The target is a bacterial protein of the ribonuclease HI family, enzymes that cut the RNA strand of RNA–DNA hybrids. The site is the exposed face of a helix, together with the loop and strand that follow it and a few residues from neighboring elements. It mixes acidic and polar side chains with hydrophobic ones.

Target sequence: MYKLFTDGGARGNPGPAAIGAFIFDNEDNLAAFDGKYLGEATNNEAEYNALILGLTLANKEGIKEIDCFLDSELVVKQLNGQYLVKQEHLQKLKAEVQDLVFLFEKIAIHHVPREQNKHADRMVNVILDSIQ

The binder is a 119-residue nanobody, which starts as: QVQLVESGGGLVQAGGSLRLSCAASGITVSSYPMGWYRQAPGKERELVAGIGRVGGRTYYADSVKGRFTISRDNAKNTVYLQMNSLKPEDTAVYYCAANSGNFGGDKYWGQGTQVTVSS

Folding the sequences together gives this model.
Amino acid sequence: MYKLFTDGGARGNPGPAAIGAFIFDNEDNLAAFDGKYLGEATNNEAEYNALILGLTLANKEGIKEIDCFLDSELVVKQLNGQYLVKQEHLQKLKAEVQDLVFLFEKIAIHHVPREQNKHADRMVNVILDSIQ
Amino acid sequence: QVQLVESGGGLVQAGGSLRLSCAASGITVSSYPMGWYRQAPGKERELVAGIGRVGGRTYYADSVKGRFTISRDNAKNTVYLQMNSLKPEDTAVYYCAANSGNFGGDKYWGQGTQVTVSS
Repeated sequence: MYKLFTDGGARGNPGPAAIGAFIFDNEDNLAAFDGKYLGEATNNEAEYNALILGLTLANKEGIKEIDCFLDSELVVKQLNGQYLVKQEHLQKLKAEVQDLVFLFEKIAIHHVPREQNKHADRMVNVILDSIQ
Repeated sequence: QVQLVESGGGLVQAGGSLRLSCAASGITVSSYPMGWYRQAPGKERELVAGIGRVGGRTYYADSVKGRFTISRDNAKNTVYLQMNSLKPEDTAVYYCAANSGNFGGDKYWGQGTQVTVSS
């Protein structure tokens, strides 16, 4: 099973934001990664955009079965249907995620502590540090 | 209760065209990502085309790009797959699919329609 790790963050809420995504194979070898500066965004917008970046990358790599790991418990609960998404712009991002989920034969999302998301977290910080 | 019913399959010569239809009930086709999978004998099922709810974005497998077109008719609650320039390699059972909307939720599947392309 491939594993996708994503992180998104802003300095300010909203503020300058960046996103990162890392894909590992079933032997924990790095298969693909991506990241970018997002511009002005909230923390939640960055988290959703990071997942969109990662799923887009996974689809480009031909991956059909993937587990997704985020350190945002809120976003994980929103995507699993446990919390409602009331804000229209987040509803649109959630719908984009759902459109990408359709492309996979098997996919799940999990919350992990930040310490278990170090590569994606570091990429976000490196990108944000580079634009100061 | 969600039902997806495919139609439009059949036997066609290479270079020909077919239009598959997926009539949906129990869901609204504009509210869910939907698409078409296919399975040839002895092969794993593969995604052929998808249509999303955001901006009507479409996805195509590389093997069908430029030949197949997915679309939907919201008034008829139906999703279509227009298949042009058909090749023997396109021979498969074609299944309509829709996501349940939640992450990791099961897809809803139709019963499938056979497409056979002869040389």

Residues are numbered sequentially along each chain, not by an antibody scheme. All the structures here are computed, so every effect on binding is a prediction and none is a measurement.

At the start, the nanobody's CDR2 lies against target Ala95, Glu96, Gln98 and Asp99. Residues from CDR1 and CDR3 surround target Phe102, binder Leu47 and Tyr59 cover target Leu103, and binder Phe103 reaches between helix and strand. From the framework, Tyr37 hydrogen-bonds to the target backbone and Arg45 pairs with target Glu105.

N99G, in CDR3, leaves the nanobody a stronger predicted binder. Asn99 rests against target Phe102, whereas glycine hardly reaches it. Since contact is lost, my inference is that removing the polar side chain, or freeing the backbone, lets the surrounding residues settle better around the aromatic ring. This variant becomes the parent, the design on which further changes are made.

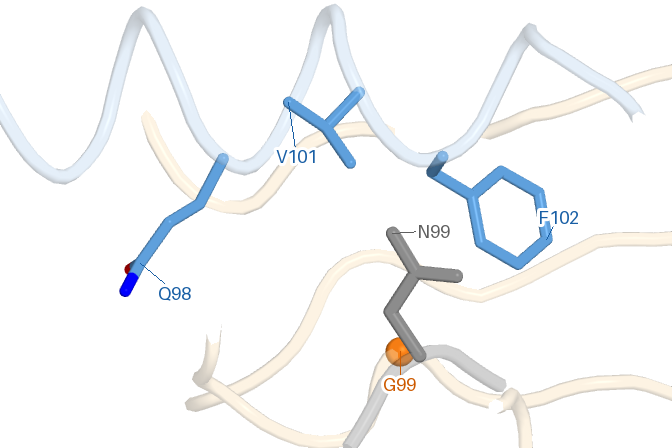
N99G, with the old side chain in gray, the new residue in orange, and target Gln98, Val101 and Phe102 in blue. Only one of the repeated predictions is pictured each time, with dashes for its possible hydrogen bonds; a bond that most other predictions lack is treated as absent in the text.

The thing to know about G99V is that it greatly weakens the modeled interaction. Glycine only brushes target Phe102, and with valine the nanobody can no longer be placed reliably. A branched side chain may crowd the ring or restrict the loop, but there is no dependable structure to check. Gly99 stays.

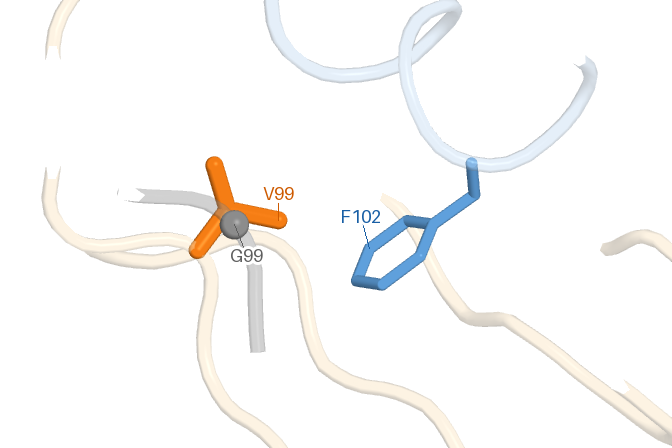
G99V beside target Phe102.

Predicted binding under K107P, in CDR3, is severely impaired. Lys107 lies along target Phe102 and hydrogen-bonds to the backbone of target Phe104, while the variant has no trustworthy binding geometry. Proline lacks both lysine's reach and its hydrogen-bond donors, and it constrains the backbone, any of which could matter. The parent keeps lysine.

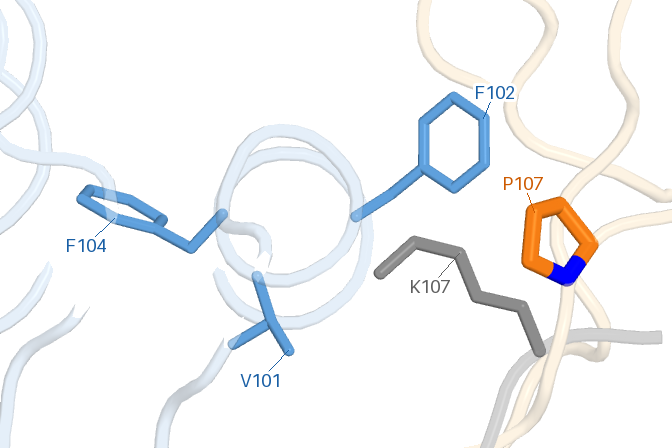
K107P with target Val101, Phe102 and Phe104.

Given G99A, we would expect diminished binding. Alanine makes as little contact with target Phe102 as glycine does, but farther along CDR3, binder Phe103 loses its contacts with target Ile107 and Ala108. That suggests even a methyl group here shifts how the loop sits against the strand. Glycine is retained.

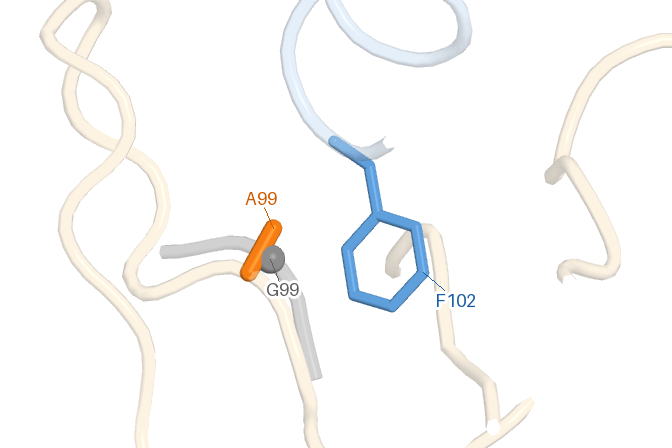
G99A next to target Phe102.

Consider V54I in CDR2 together with F103L in CDR3. Relative to the parent, predicted affinity is lowered. Ile54 keeps valine's contact with target Ala95 and its backbone hydrogen bond to Asp99, but loses Glu96. Phe103 fills a hydrophobic pocket lined by target Cys68, Leu79, Val97, Val101, Ile107, Ala108 and Ile109, whereas leucine reaches only Leu79, Ile109 and nearby Gln98. Poorer filling is a plausible cause, though the two changes cannot be separated. Neither is kept.

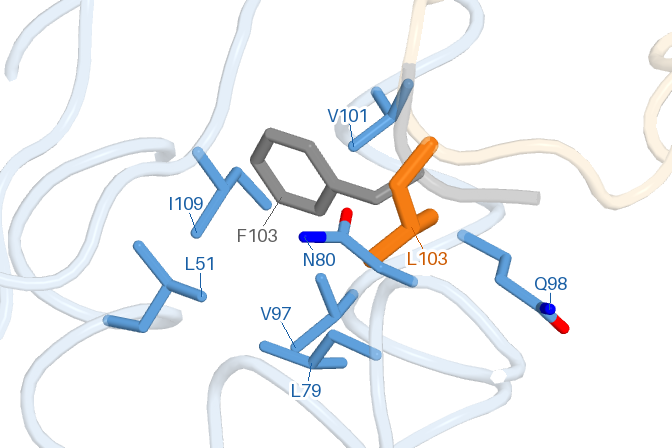
F103L among target residues including Leu79, Val97, Gln98, Val101 and Ile109.

G50I with Y59M, both in CDR2, leaves the nanobody a much weaker predicted binder. Gly50 scarcely meets target Phe102, while isoleucine presses on both Phe102 and Leu103. Tyr59 covers target Leu100 and Leu103, but methionine holds only the latter, and binder Leu47 loses Leu103 as well. The new bulk may displace packing that already fits, or the loss of the tyrosine ring may be the cost. The parent stands.

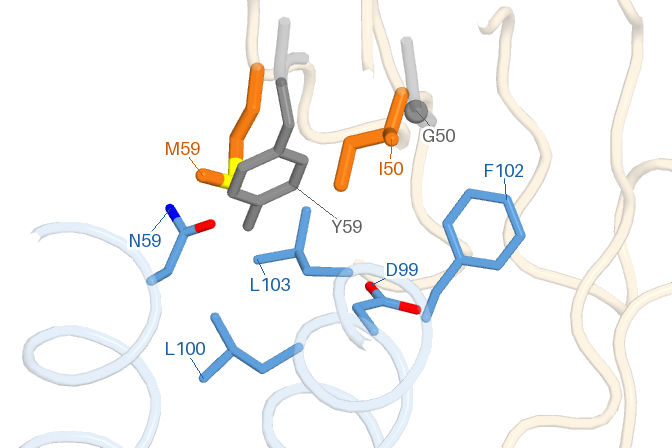
G50I and Y59M with target Asn59, Asp99, Leu100, Phe102 and Leu103.

The thing to know about R57Y in CDR2, paired with K107W in CDR3, is that it sharply weakens the computed interaction. In the parent, Arg57 only grazes target Glu96, while Lys107 engages target Phe102 and the Phe104 backbone. The variant cannot be positioned with confidence. As with proline, losing the lysine could be responsible, but the tyrosine may contribute too. Both changes are dropped.

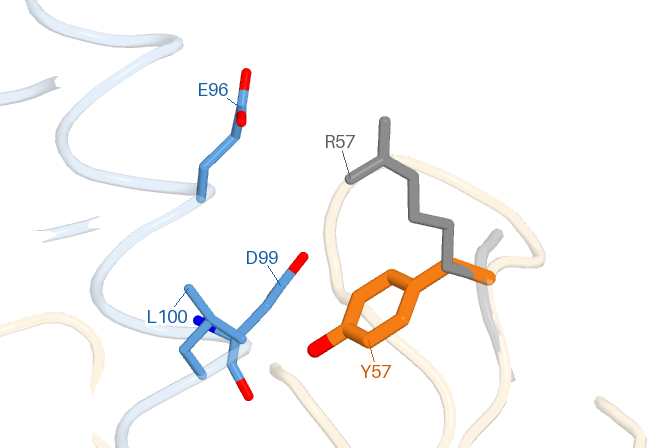
R57Y laid onto the parent's pose, with target Glu96, Asp99 and Leu100.

Modeled binding under G52A, in CDR2, is badly impaired. Glycine sits at the edge of contact with target Asp99, and alanine puts a methyl group against it. That aspartate hydrogen-bonds with the backbone of binder Arg53 and Val54, so I suspect a side chain here crowds a close polar fit. Gly52 stays.

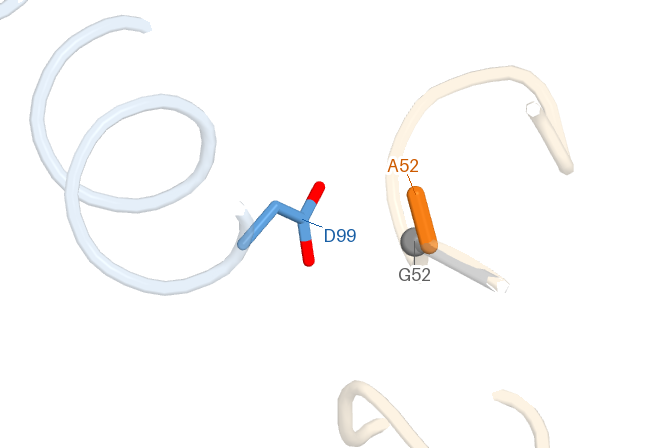
G52A beside target Asp99.

Given G35Y, in CDR1, we would expect greatly diminished binding. Gly35 lies just within reach of target Phe102, and the tyrosine variant yields no reliable arrangement of the complex. A side chain here probably takes up room that the target's ring needs. The change is not carried forward.

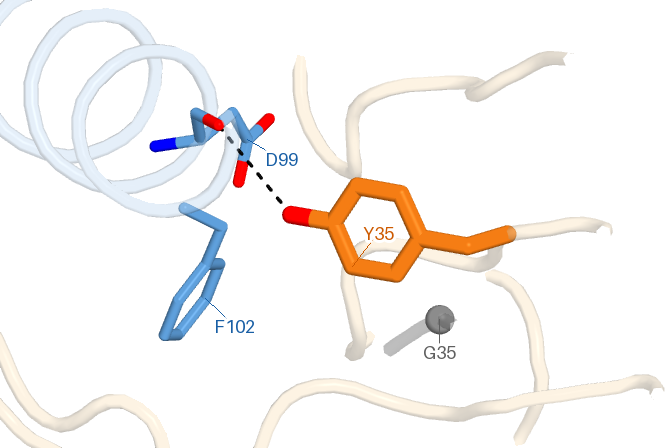
G35Y with target Asp99 and Phe102.

Consider N102H, in CDR3. Predicted affinity is about level with the parent's. Asparagine makes glancing contact with target Leu79 and Gln98, and histidine makes similarly faint contact with Val101. Neither appears to contribute much in this setting, and the parent keeps Asn102.

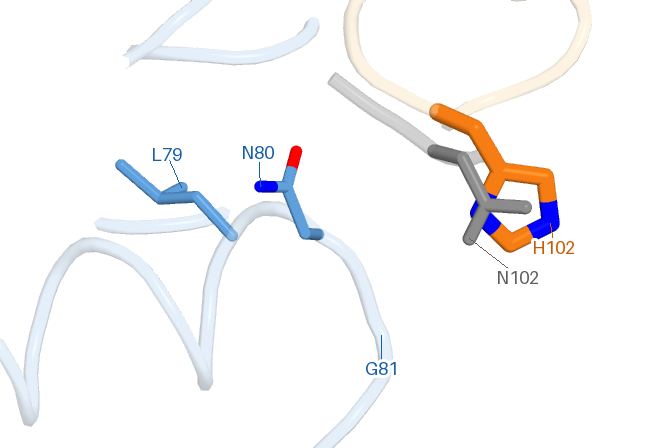
N102H near target Leu79, Asn80 and Gly81.

G99M leaves the nanobody a far weaker binder in the prediction. Where glycine just brushes target Phe102, methionine lies against Gln98, Val101 and Phe102, and binder Tyr59 gains a contact with target Asn59. More contact evidently need not mean a better fit. Asparagine, valine, alanine and methionine all trail glycine, which suggests that this position needs empty space or glycine's backbone freedom. Gly99 remains.

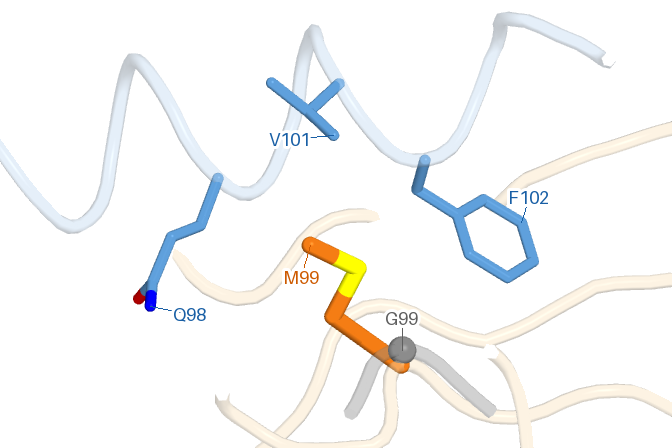
G99M with target Gln98, Val101 and Phe102.

The thing to know about G101A, in CDR3, is that it weakens the predicted interaction. The backbone hydrogen bond to target Gln98 survives, and binder Asn102 picks up a contact with target Asn80. These contacts do not explain the loss. The parent is unchanged.

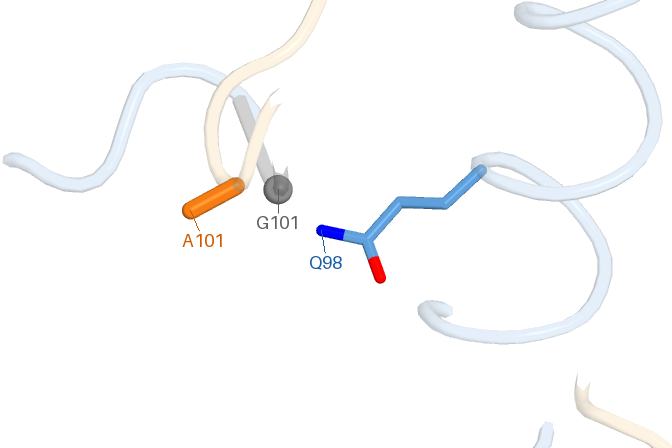
G101A beside target Gln98.

Computed binding under G101H is essentially preserved. Histidine makes the same backbone hydrogen bond to target Gln98 as glycine. Since this much larger residue is tolerated, simple crowding is an unlikely explanation for the alanine result. With no clear gain, Gly101 stays.

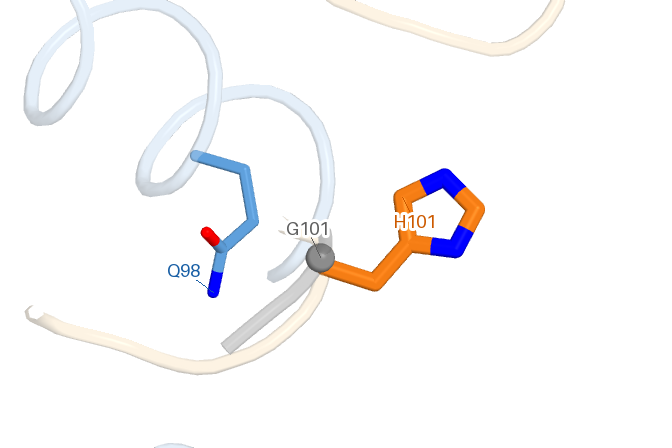
G101H beside target Gln98.

Given P33A in CDR1 and R57K in CDR2, we would expect improved binding. Pro33 touches target Asp99 and Phe102, whereas alanine keeps only Phe102. Arg57 has a marginal contact with target Glu96, and lysine has no consistent partner. Alanine may give the aspartate more room or relax CDR1, while lysine preserves the positive charge near an acidic surface, but neither change can be credited alone. Both enter the new parent.

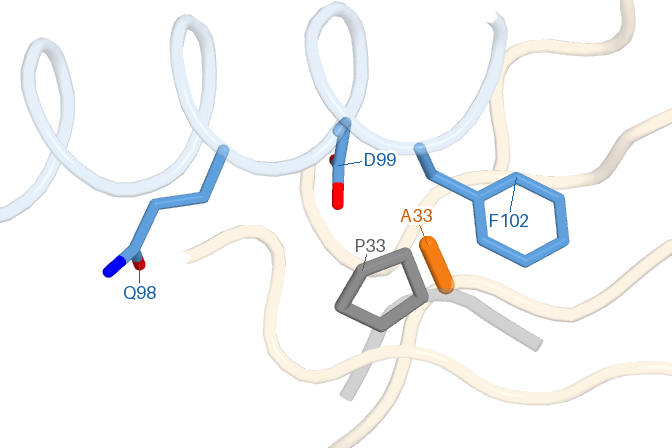
P33A with target Gln98, Asp99 and Phe102.

Consider G52K, in CDR2. Relative to this parent, predicted affinity is much lower. Lysine presses against target Asp99, which glycine hardly meets, but forms no salt bridge with it. Meanwhile binder Tyr59 loses target Leu100, and binder Asn102 loses a hydrogen bond that it makes to target Gln98 in this parent. Taken with the alanine result, this points to a shortage of space that a complementary charge cannot offset. Glycine is kept.

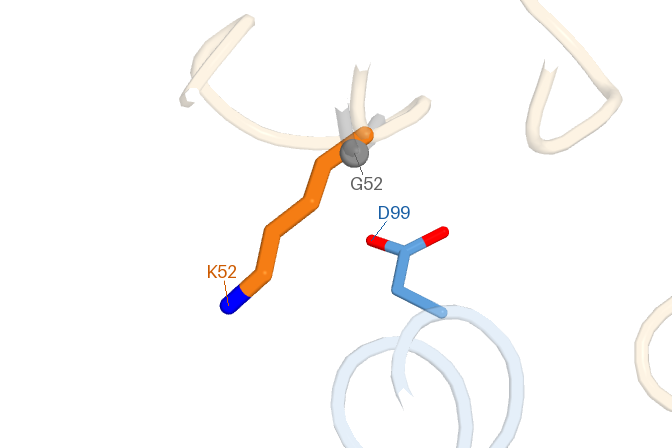
G52K next to target Asp99.

S100D, in CDR3, leaves the nanobody a stronger predicted binder. Serine and aspartate both only skim target Gln98, and binder Tyr37 loses its hydrogen bond to the backbone of target Phe102. The contacts therefore do not account for the gain, although an effect on loop shape or local charge is possible. Asp100 joins the parent.

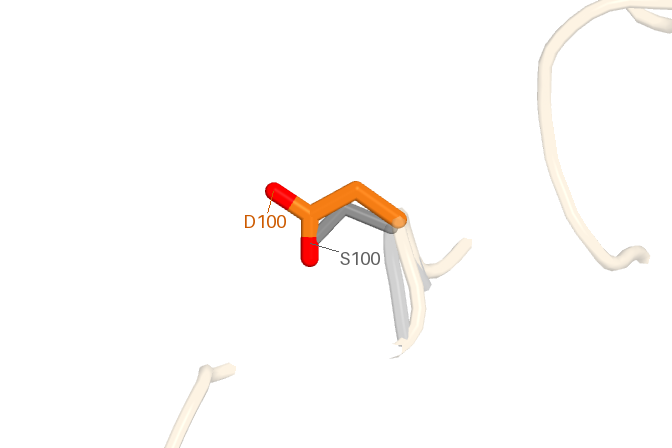
S100D, with no target residue close enough to be drawn.

The thing to know about G35L, in CDR1, is that it greatly weakens the modeled interaction. Leucine makes full contact with target Phe102, where glycine makes very little. Elsewhere, binder Arg53 loses target Ala95, binder Val54 loses target Lys92, and binder Asn102 loses its hydrogen bond to target Gln98. Filling this space seems to lever the nanobody away from the helix, which would also fit the tyrosine result. Gly35 stays.

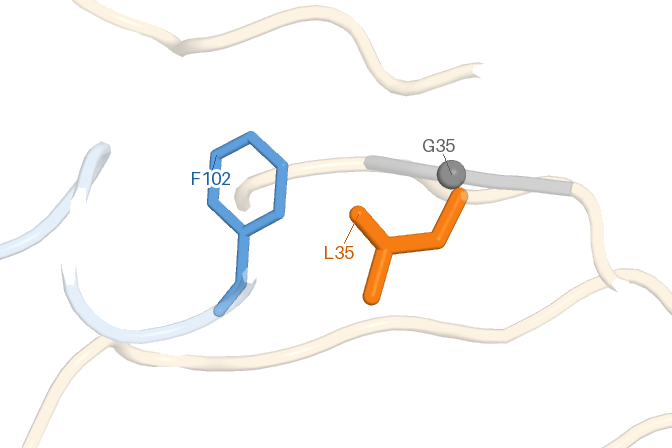
G35L beside target Phe102.

The best design overall carries P33A, R57K, N99G and S100D. It is predicted to bind far better than the starting nanobody, and its interface is modeled with confidence.

Final sequence: QVQLVESGGGLVQAGGSLRLSCAASGITVSSYAMGWYRQAPGKERELVAGIGRVGGKTYYADSVKGRFTISRDNAKNTVYLQMNSLKPEDTAVYYCAAGDGNFGGDKYWGQGTQVTVSS

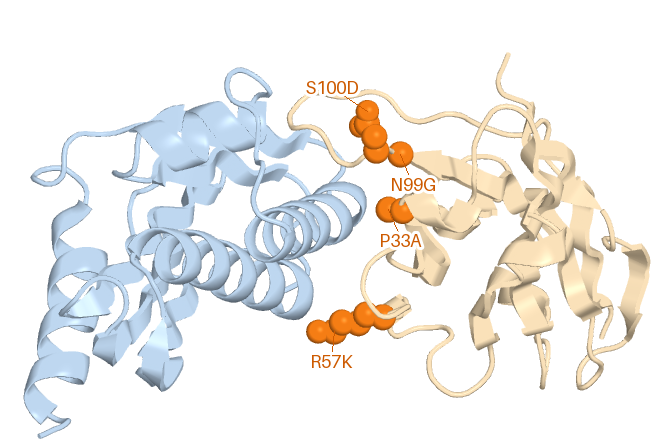
The whole final complex, with the target in pale blue, the binder in pale orange, and the side chains that differ from the start as orange spheres.

Against this target, the predictions favor a binder that leaves room for the helix's protruding side chains. That means glycine at binder positions 35 and 99, around target Phe102, and at position 52, beside target Asp99. Every alternative tried at those positions is predicted to bind less well, even when it adds contact. Gly50 may serve the same purpose, although it is changed only as part of a pair.

Around that open space, the favored binder holds target Phe102 with a small Ala33 and the long side chain of Lys107, a residue that also hydrogen-bonds to the target backbone. Binder Arg53 and Val54 offer their backbone to target Asp99, with the arginine adding a salt bridge, and binder Asn102 hydrogen-bonds to target Gln98. The aromatic ring of binder Phe103 fills the pocket between helix and strand, while binder Leu47 and Tyr59 provide hydrophobic cover for target Leu103, with the tyrosine also reaching Leu100. The preferences for Ala33, Lys57, Tyr59 and Phe103 rest on paired changes and are correspondingly less certain.

The edge of CDR3 allows more latitude: aspartate is favored over serine at 100, and histidine is tolerated at 101 or 102, though alanine at 101 is disfavored. What the predictions argue against most clearly is proline in place of Lys107, and any added side chain in the spaces that receive target Asp99 and Phe102.